Client: I want to understand what makes a small binder better against one target, the chaperone modulator CbpM from Bacteroidota. Which surface does the binder cover? These are the two chains.
Target, CbpM: MNQDELVALKILCTHYEVDMSFFSRLHELDLIEIYTEKQVDYVHRDKVGDIERMIRLHMELDINHEGIDTIFNLLDKIDRLESEVTSMRNKLRRYEEDL
Starting binder: ESFAERIFRILLERYKELVKMEEELERSHGPHSPAYRDISRILDELEDLLFRIAKRGAEKTKDPKEKKFFLRYYKIFERRRRRRRRRRRRRRR

This is the structural model for those sequences.
């Protein structure tokens, strides 16, 4: 894994003015993955967008970690359901076209 | 537009889409189909979430327009939650 794929958590802590404990709690809930190399904690670059949203929910709406967990799990359920409905629509459309 | 309002609007649009899908599934597959029941459960959860975000958004915002926006939806979703509670109580009576 190269440096372009990882972002140090200390950078996020400084930029958003949150403690490392905020990220440790998110990790305990399996909301984020933290990679440690040479005693430095990192996250994947492609996950920074979601992490920023989690930080902003906490800082701007005073939503605690359990609330963040609920929001992200609900969004996942919605995404899965929409995929299911889209699949059902595509099967019905194909059936109608074959007639 | 604040982050709170942006995230609320995104969730609200997903809610509106799911309401339409629920109506379509009820007509095409009936109210006992697994897909209809799944959408209904998700809508219940989403209504509770939208209610909580609207409440906190109204409490935290310093923008009068944003406060008015959140208070409107707080009342809408408060009524929807109350209807679900009344339906469950009627079933017990």
């Amino acid at each position: 894994m190269n440096q372009d794929e990882l972002v140090a958590l200390k950078i996020l802590c400084t930029h958003y003015e949150v403690d490392m404990s905020f990220f440790s709690r998110l990790h305990e809930l399996d909301l984020i993955e933290i990679y440690t190399e040479k005693q430095v904690d990192y996250v994947h670059r492609d996950k920074v967008g979601d992490i920023e949203r989690m930080i902003r929910l906490h800082m701007e709406l005073d939503i605690n970690h359990e609330g963040i967990d609920t929001i992200f799990n609900l969004l996942d359920k919605i995404d899965r359901l929409e995929s299911e409905v889209t699949s059902m629509r595509n099967k019905l459309r194909r059936y109608e076209e074959d007639l | 537009e604040s982050f709170a309002e942006r995230i609320f609007r995104i969730l609200l649009e997903r809610y509106k889409e799911l309401v339409k899908m629920e109506e379509e599934l009820e007509r095409s597959h009936g109210p006992h189909s697994p897909a209809y029941r799944d959408i209904s459960r998700i809508l219940d959860e989403l209504e509770d979430l939208l209610f909580r975000i609207a409440k906190r958004g109204a409490e935290k915002t310093k923008d009068p327009k944003e406060k008015k926006f959140f208070l409107r939806y707080y009342k809408i979703f408060e009524r929807r939650r109350r209807r679900r509670r009344r339906r469950r109580r009627r079933r017990r009576r």

Consultant: It covers a largely helical face running from R53 to L92 of the target. Down the middle is a greasy stripe: L57, L61, I71, L74, I78, L81, V85 and M88. Charges flank it, with acidic D79, E82 and E84 on one hand and basic R53, R56, K77 and R89 on the other. The binder lays its first two helices along this face. Everything here, structures and outcomes alike, is a model's prediction and not a laboratory measurement.

Client: The first design pairs L25->V with E45->Q. Does it gain or lose affinity relative to the starting binder?

Consultant: In the starting binder, L25 on helix 1 only grazes the target's V85 and M88, while E45 on helix 2 packs against L74 and forms a salt bridge with K77. The pair is predicted to gain affinity, by a large margin, and becomes the working design. V25 now packs properly against V85 and M88. Q45 keeps L74 but gives up the salt bridge. The smaller V25 may simply fit better there, though the two swaps aren't separated.

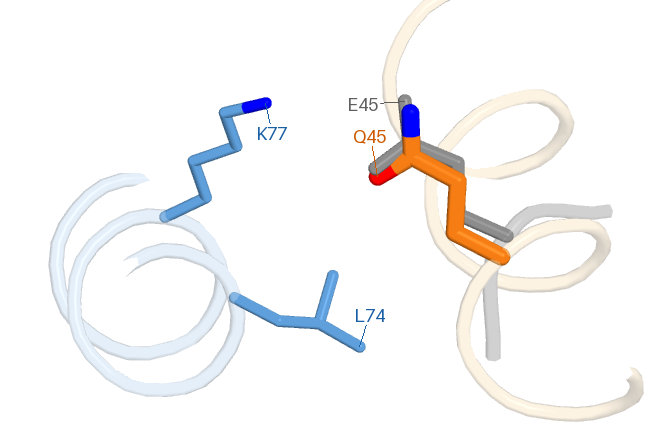
E45->Q beside the target's L74 and K77, with the old side chain in gray, the new one in orange and the target's residues in blue. Here and below, any dashes link polar atoms that lie close in one sampled model; the discussion ignores those that don't recur across predictions.

Client: Next, A4->G with R14->Q, both on helix 1. I'm worried this might wreck binding. Should I be?

Consultant: A4 packs against the target's L61. R14 lies on I78 and makes salt bridges with D79 and E82. Yes, binding is predicted to become far worse, so the working design stays. The model no longer finds a dependable way to dock the binder, which leaves no new contacts to read. Q14 has no charge to offer the two acids, a likely part of the trouble, but G4 could share the blame.

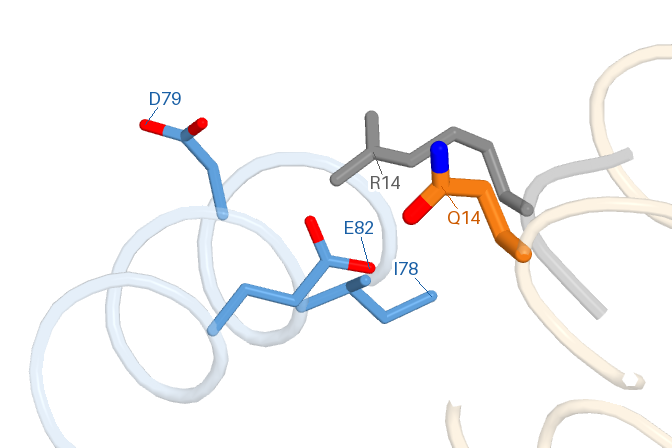
R14->Q facing the target's I78, D79 and E82.

Client: Then R14->N, together with L46->V and G57->Y on helix 2. Would that hurt how the binder sticks to the target?

Consultant: R14 has the same role as before, L46 packs on the target's L74, and G57 just brushes L61. Yes, it's predicted to hurt badly, and the design is not carried forward. Again the docking is too uncertain to describe. N14 is neutral too, so losing the positive charge opposite D79 and E82 is a plausible cause. The other two swaps can't be cleared.

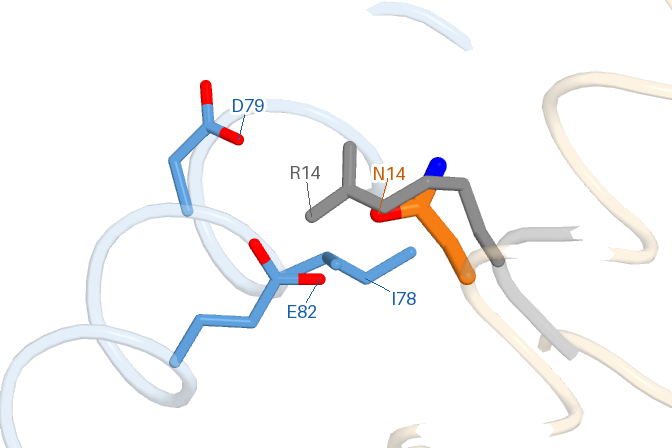
R14->N facing the target's I78, D79 and E82.

Client: What about L18->V, V25->F and I39->Q? Is affinity gained or lost against the working design?

Consultant: L18 packs on the target's I78, V25 on V85 and M88, and I39, from helix 2, on L81. The prediction is a loss, so the working design is kept. V18 and Q39 hold their old contacts, but F25 has no steady one. Nearby, M21 picks up L81, while F3 loses R53 and A35 loses M88. F25 may be too bulky for its spot, though the polar Q39 against greasy L81 could also cost something.

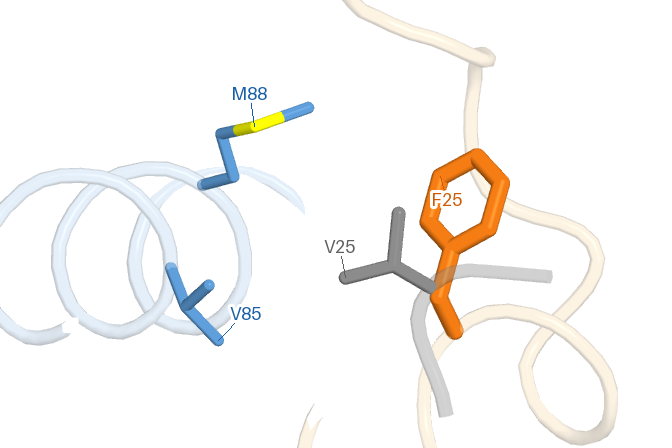
V25->F near the target's V85 and M88.

Client: Now I7->L, E17->Y and R56->K. Should I worry about this one?

Consultant: I7 skims the target's L57 and L61. E17 sits near E82, an unhelpful pairing of like charges, and R56 on helix 2 packs on I63. Yes, binding is predicted to worsen, and the design is dropped. L7 touches just what I7 did, and Y17 now packs on E82. K56 merely grazes L61 and D62, while F3 loses R53 and L11 loses L75. Those lost contacts fit the result, but they don't show which swap is responsible.

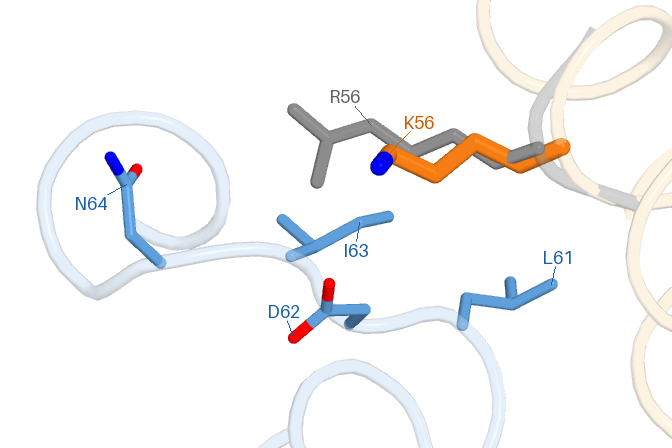
R56->K near the target's L61, D62 and I63.

Client: R56->K comes back, this time with I42->T. Would that hurt binding?

Consultant: I42, on helix 2, packs on the target's L74, K77, I78 and L81, and R56 still rests on I63. No, it should help: the prediction is a plain improvement, and both swaps enter the working design. T42 keeps only L81, and L18 lets go of I78. In exchange, K56 hydrogen-bonds to the backbone of D62 while still packing on I63, and D38 forms a salt bridge with K77 and packs on L81. The new polar contacts may outweigh the lost greasy ones. Since R56->K also appeared in a weaker-ranked design, its effect seems to depend on its company.

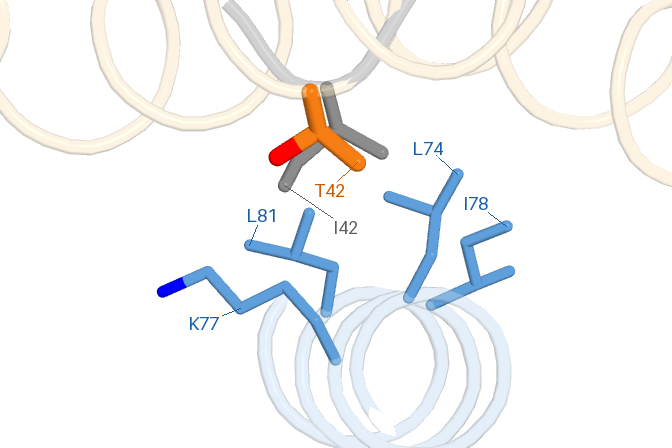
I42->T among the target's L74, K77, I78 and L81.

Client: Next come F3->M, L46->T and K60->I. Gain or loss?

Consultant: F3, near the start of helix 1, packs on the target's R56, L57 and E60. L46 packs on L74, and K60 lightly touches E60 and D62. The prediction is neither gain nor loss, so the working design doesn't change. M3 keeps R56, and its backbone hydrogen-bonds to the target's E60. T46 holds L74, and I60 packs on L61. A4 also picks up E60 and I7 picks up R53, but Q45 loses L74 and K56 loses I63. Gains and losses may roughly cancel.

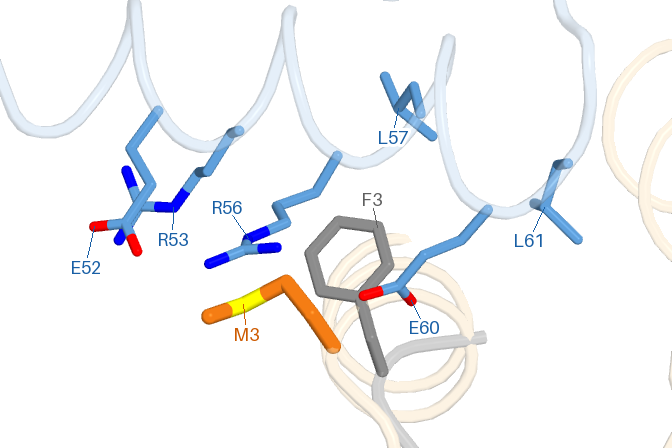
F3->M near the target's R53, R56, L57 and E60.

Client: And Q45->F with L46->M, neighbours on helix 2? I'm worried about crowding there.

Consultant: Both old residues pack on the target's L74. No need to worry: this seems to leave binding alone, on the model's reading, and the working design stands. F45 and M46 both keep L74, and M46 adds I78, while K56 loses I63. The stripe here is greasy, so it probably accepts either greasy side chain.

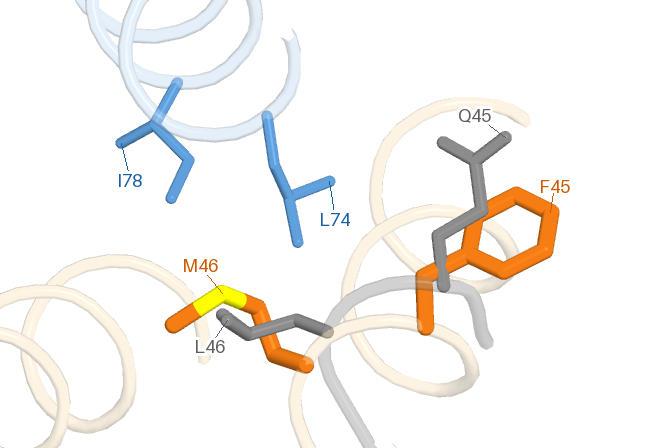
Q45->F and L46->M over the target's L74 and I78.

Client: F3->M again, now with M21->V and A35->L. Would this hurt how the binder sticks?

Consultant: F3 has the contacts it had before. M21, on helix 1, packs on the target's E82 and V85, and A35, on helix 2, on M88. Yes, it's predicted to hurt, and the working design is retained. M3 again keeps only R56 plus a backbone hydrogen bond to E60. L35 adds E84 to M88, and L46 gains I78. V21 holds V85 but loses E82, perhaps because it is shorter. That may contribute, but the three swaps come as one package.

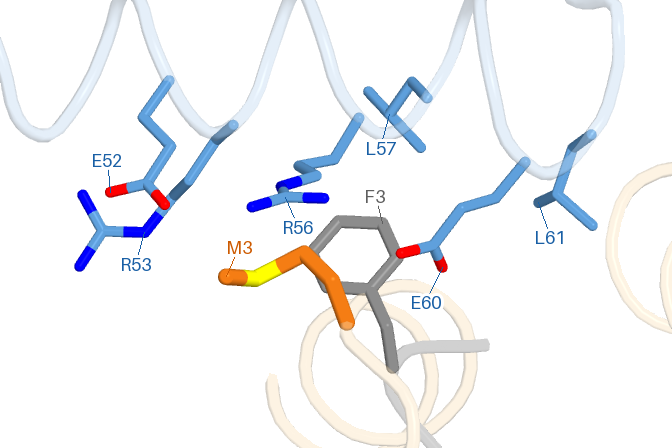
F3->M near the target's R53, R56, L57 and E60.

Client: Then L11->Y, D38->Y and I39->R. Does affinity rise or fall?

Consultant: L11 packs on the target's L75. D38 bridges to K77 and packs on L81, though it also sits near the like-charged E84. I39 packs on L81. The predicted loss is large, and nothing is carried forward. The model can't place this binder with any assurance. Y38 cannot pair with K77 as an acid does, and R39 sets a charge against greasy L81. Either could matter, and so could Y11.

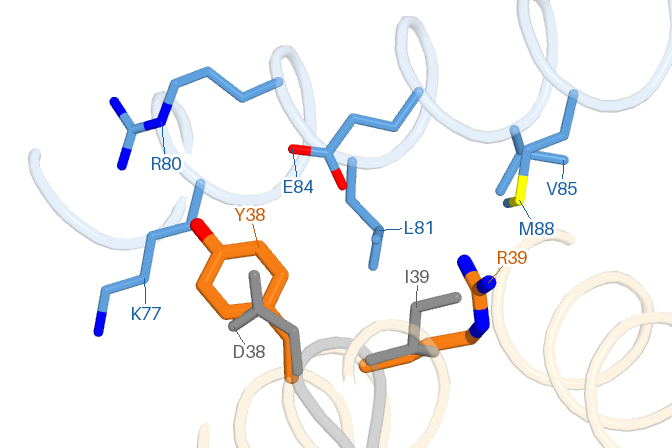
D38->Y and I39->R near the target's K77, L81 and E84.

Client: R14->F, D38->I and K60->H together. Should I be worried?

Consultant: R14 still holds the target's D79 and E82 and packs on I78, D38 still bridges to K77, and K60 lightly touches E60 and D62. Yes, binding is predicted to become much worse, so the working design remains. No trustworthy docked arrangement comes out. F14 and I38 both replace charges that had opposite partners, which is a reasonable suspicion, while the share due to H60 is unknown.

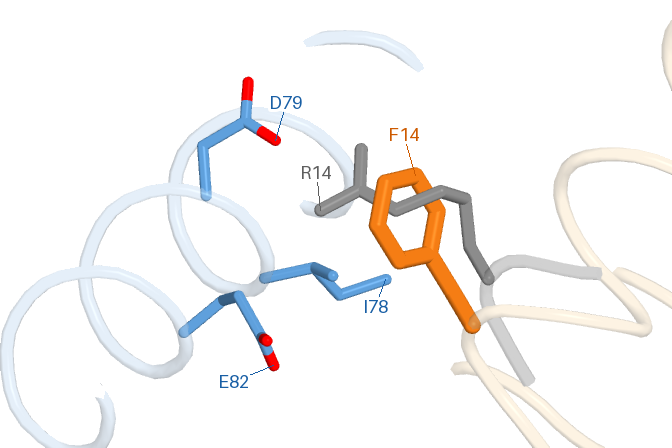
R14->F facing the target's I78, D79 and E82.

Client: What of F3->H, E24->D and K56->E? Would they hurt?

Consultant: F3 packs on the target's R56, L57 and E60. E24, on helix 1, has a salt bridge with R89, and K56 hydrogen-bonds to the backbone of D62 and packs on I63. Yes, they're predicted to hurt, and the working design is unchanged. H3 keeps R56 and E60 and hydrogen-bonds to E60, but loses L57. D24 preserves the salt bridge. E56 only grazes L61, and its negative charge may be unwelcome near D62. H3 could be part of the cost too.

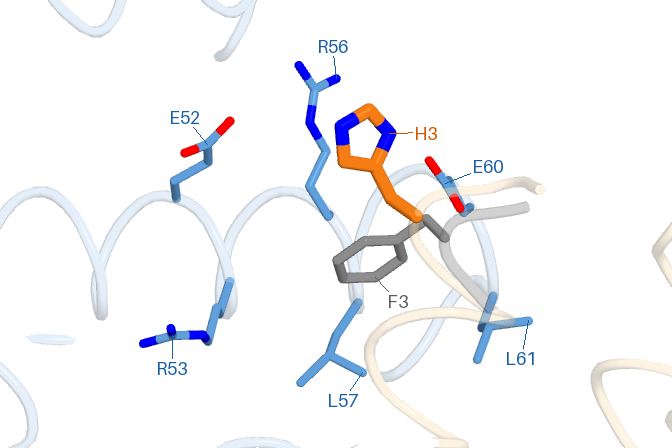
F3->H near the target's R56, L57 and E60.

Client: A4->I with K60->E: gain or loss?

Consultant: A4 packs on the target's L61, and the binder's K60 brushes the target's E60 and D62. A loss is predicted, so both swaps are left out. I4 still packs on L61, and F3 now joins it there. The binder's new E60 has no steady contact, and K56 moves its hydrogen bond from the backbone of D62 to that of L61, losing I63. A negative charge facing two acids is the likelier problem, though I4 isn't ruled out.

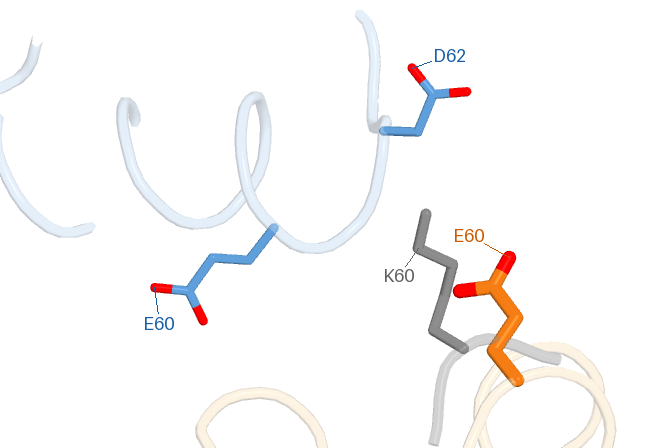
The binder's K60->E opposite the target's E60 and D62.

Client: Now I7->R and T42->M. Is there reason to worry?

Consultant: I7 lightly touches the target's L57, and T42 packs on L81. Yes, the prediction is a severe loss, and the working design holds. The docking becomes too unsure to interpret. R7 would bring a charge to a greasy spot, which may be costly, but M42 can't be judged separately.

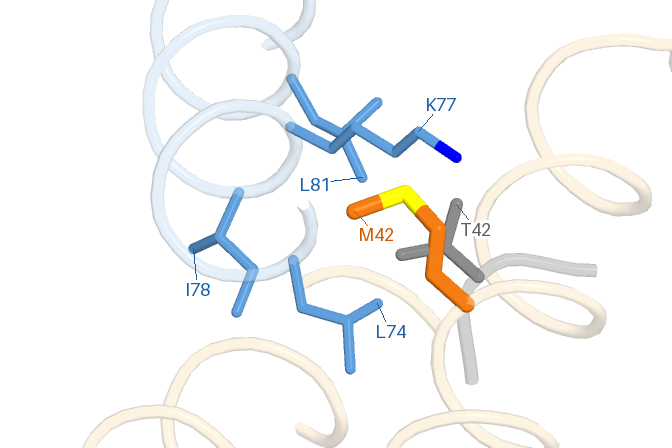
T42->M near the target's L74, K77, I78 and L81.

Client: I7->F, M21->Q and R87->M, then. Would these hurt binding?

Consultant: I7 touches the target's L57 only lightly, M21 packs on E82 and V85, and R87, on helix 3, has no steady contact with the target. No, they should help: the predicted gain is plain, and all three swaps join the working design. F7 now packs on L57 and I71. Q21 keeps both of its partners, and M87 still touches nothing steadily. L46 gains I78, while L11 loses L75. The larger aromatic F7 probably covers the greasy patch better, though the gain belongs to the set.

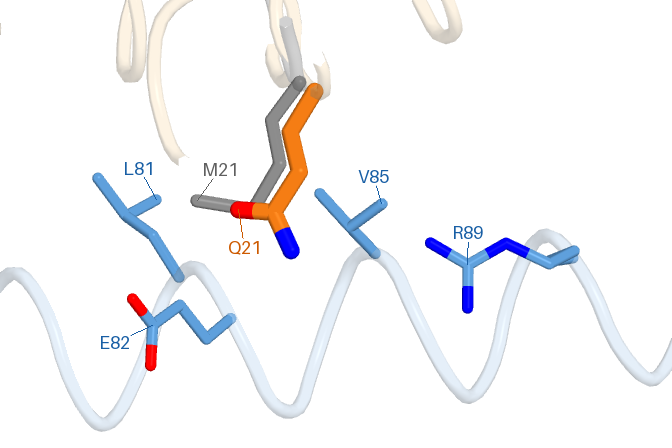
M21->Q beside the target's E82 and V85.

Client: S28->V and K60->N: does affinity go up or down?

Consultant: S28, near the end of helix 1, grazes the target's L92, and K60 packs on D62. Neither, according to the prediction, so the working design stays put. V28 packs on M88 and L92, N60 hydrogen-bonds to the backbone of L61, and E17 gains a salt bridge with R89. Against that, V25 loses V85, and H29 and A35 both lose M88. The new contacts may just pay for the old.

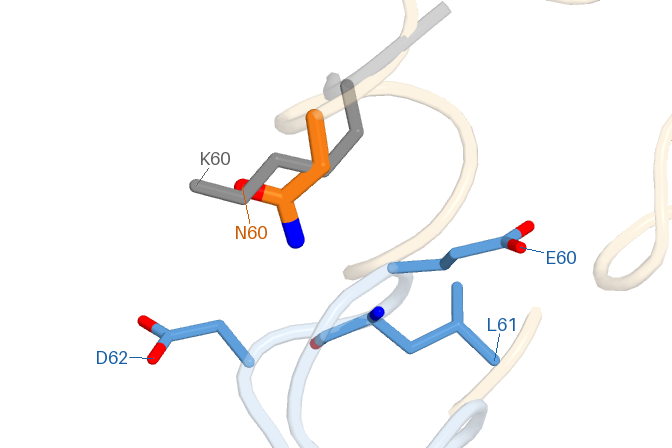
K60->N near the target's E60, L61 and D62.

Client: And R14->Y, E24->Y and T42->Q? I'm worried about those charges.

Consultant: R14 bridges to the target's D79 and E82 and packs on I78, E24 bridges to R89, and T42 packs on L81. Yes, the worry is justified: binding is predicted to be far worse, and the working design is kept. The binder shifts on the target. Y14 packs on L74, I78 and L81, Y24 has no steady contact, and Q42 hydrogen-bonds to K77. K56 gains a salt bridge with D62, but Q21 loses E82 and V85, and V25 loses V85. Losing the charged pairs of R14 and E24 is the likeliest cause, with Q42 still a possible contributor.

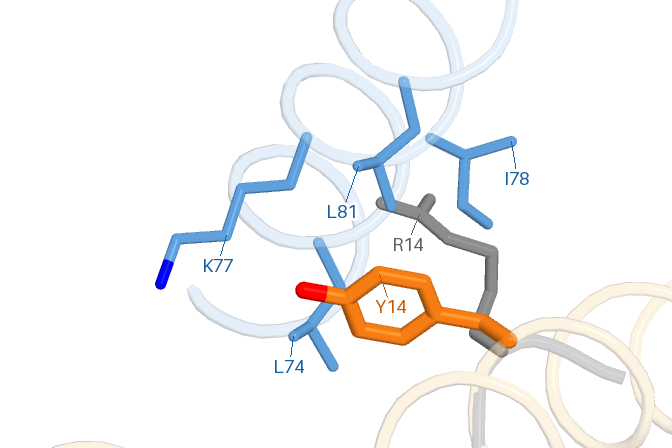
R14->Y near the target's L74, I78 and L81, with the old binder laid onto the new pose.

Client: So which design comes out best overall?

Consultant: The one carrying I7->F, M21->Q, L25->V, I42->T, E45->Q, R56->K and R87->M. It is predicted to bind far better than the starting binder, and its modelled interface is a confident one.
Best design: ESFAERFFRILLERYKELVKQEEEVERSHGPHSPAYRDISRTLDQLEDLLFRIAKKGAEKTKDPKEKKFFLRYYKIFERRRRRRRRMRRRRRR

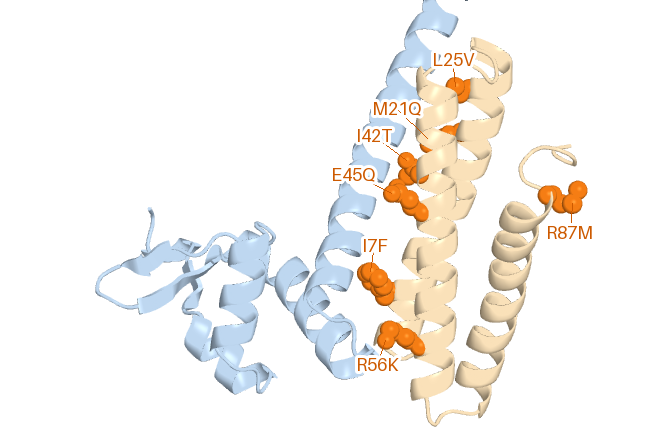
The whole complex, with the target in pale blue, the binder in pale orange and the side chains that differ from the start as orange spheres.

Client: What does this target want from a binder, then?

Consultant: The predictions favor greasy side chains along the stripe and charges matched to its edges. The firmest pattern is R14. Q, N, F and Y there all came with severe predicted losses, always in company, so keep a positive charge facing D79 and E82. An acid at 24 suits R89, and D38 is best left alone, since both designs that replaced it fared very badly.

For the greasy contacts, F7 looks good over L57 and I71, and a charge there looks risky. F3 is a sound default: M was level once and worse once, and H came with a loss. V25 fits V85 and M88 where F seemed not to. Keep I39 on L81, as polar or charged replacements came only with losses. At 21, Q or M reaches both E82 and V85, while V gave up E82.

Helix 2 has some slack over L74. Q or F is tolerated at 45, and L, M or T at 46. T42 is the safer choice, since M and Q appeared only in designs predicted to be much worse. Near D62, K56 is favored over E, though its benefit depends on the rest of the design. K60 can become I or N without clear harm, but avoid an acid there. Most of these swaps were tried in groups, so treat each single-position lesson as a lead to test alone.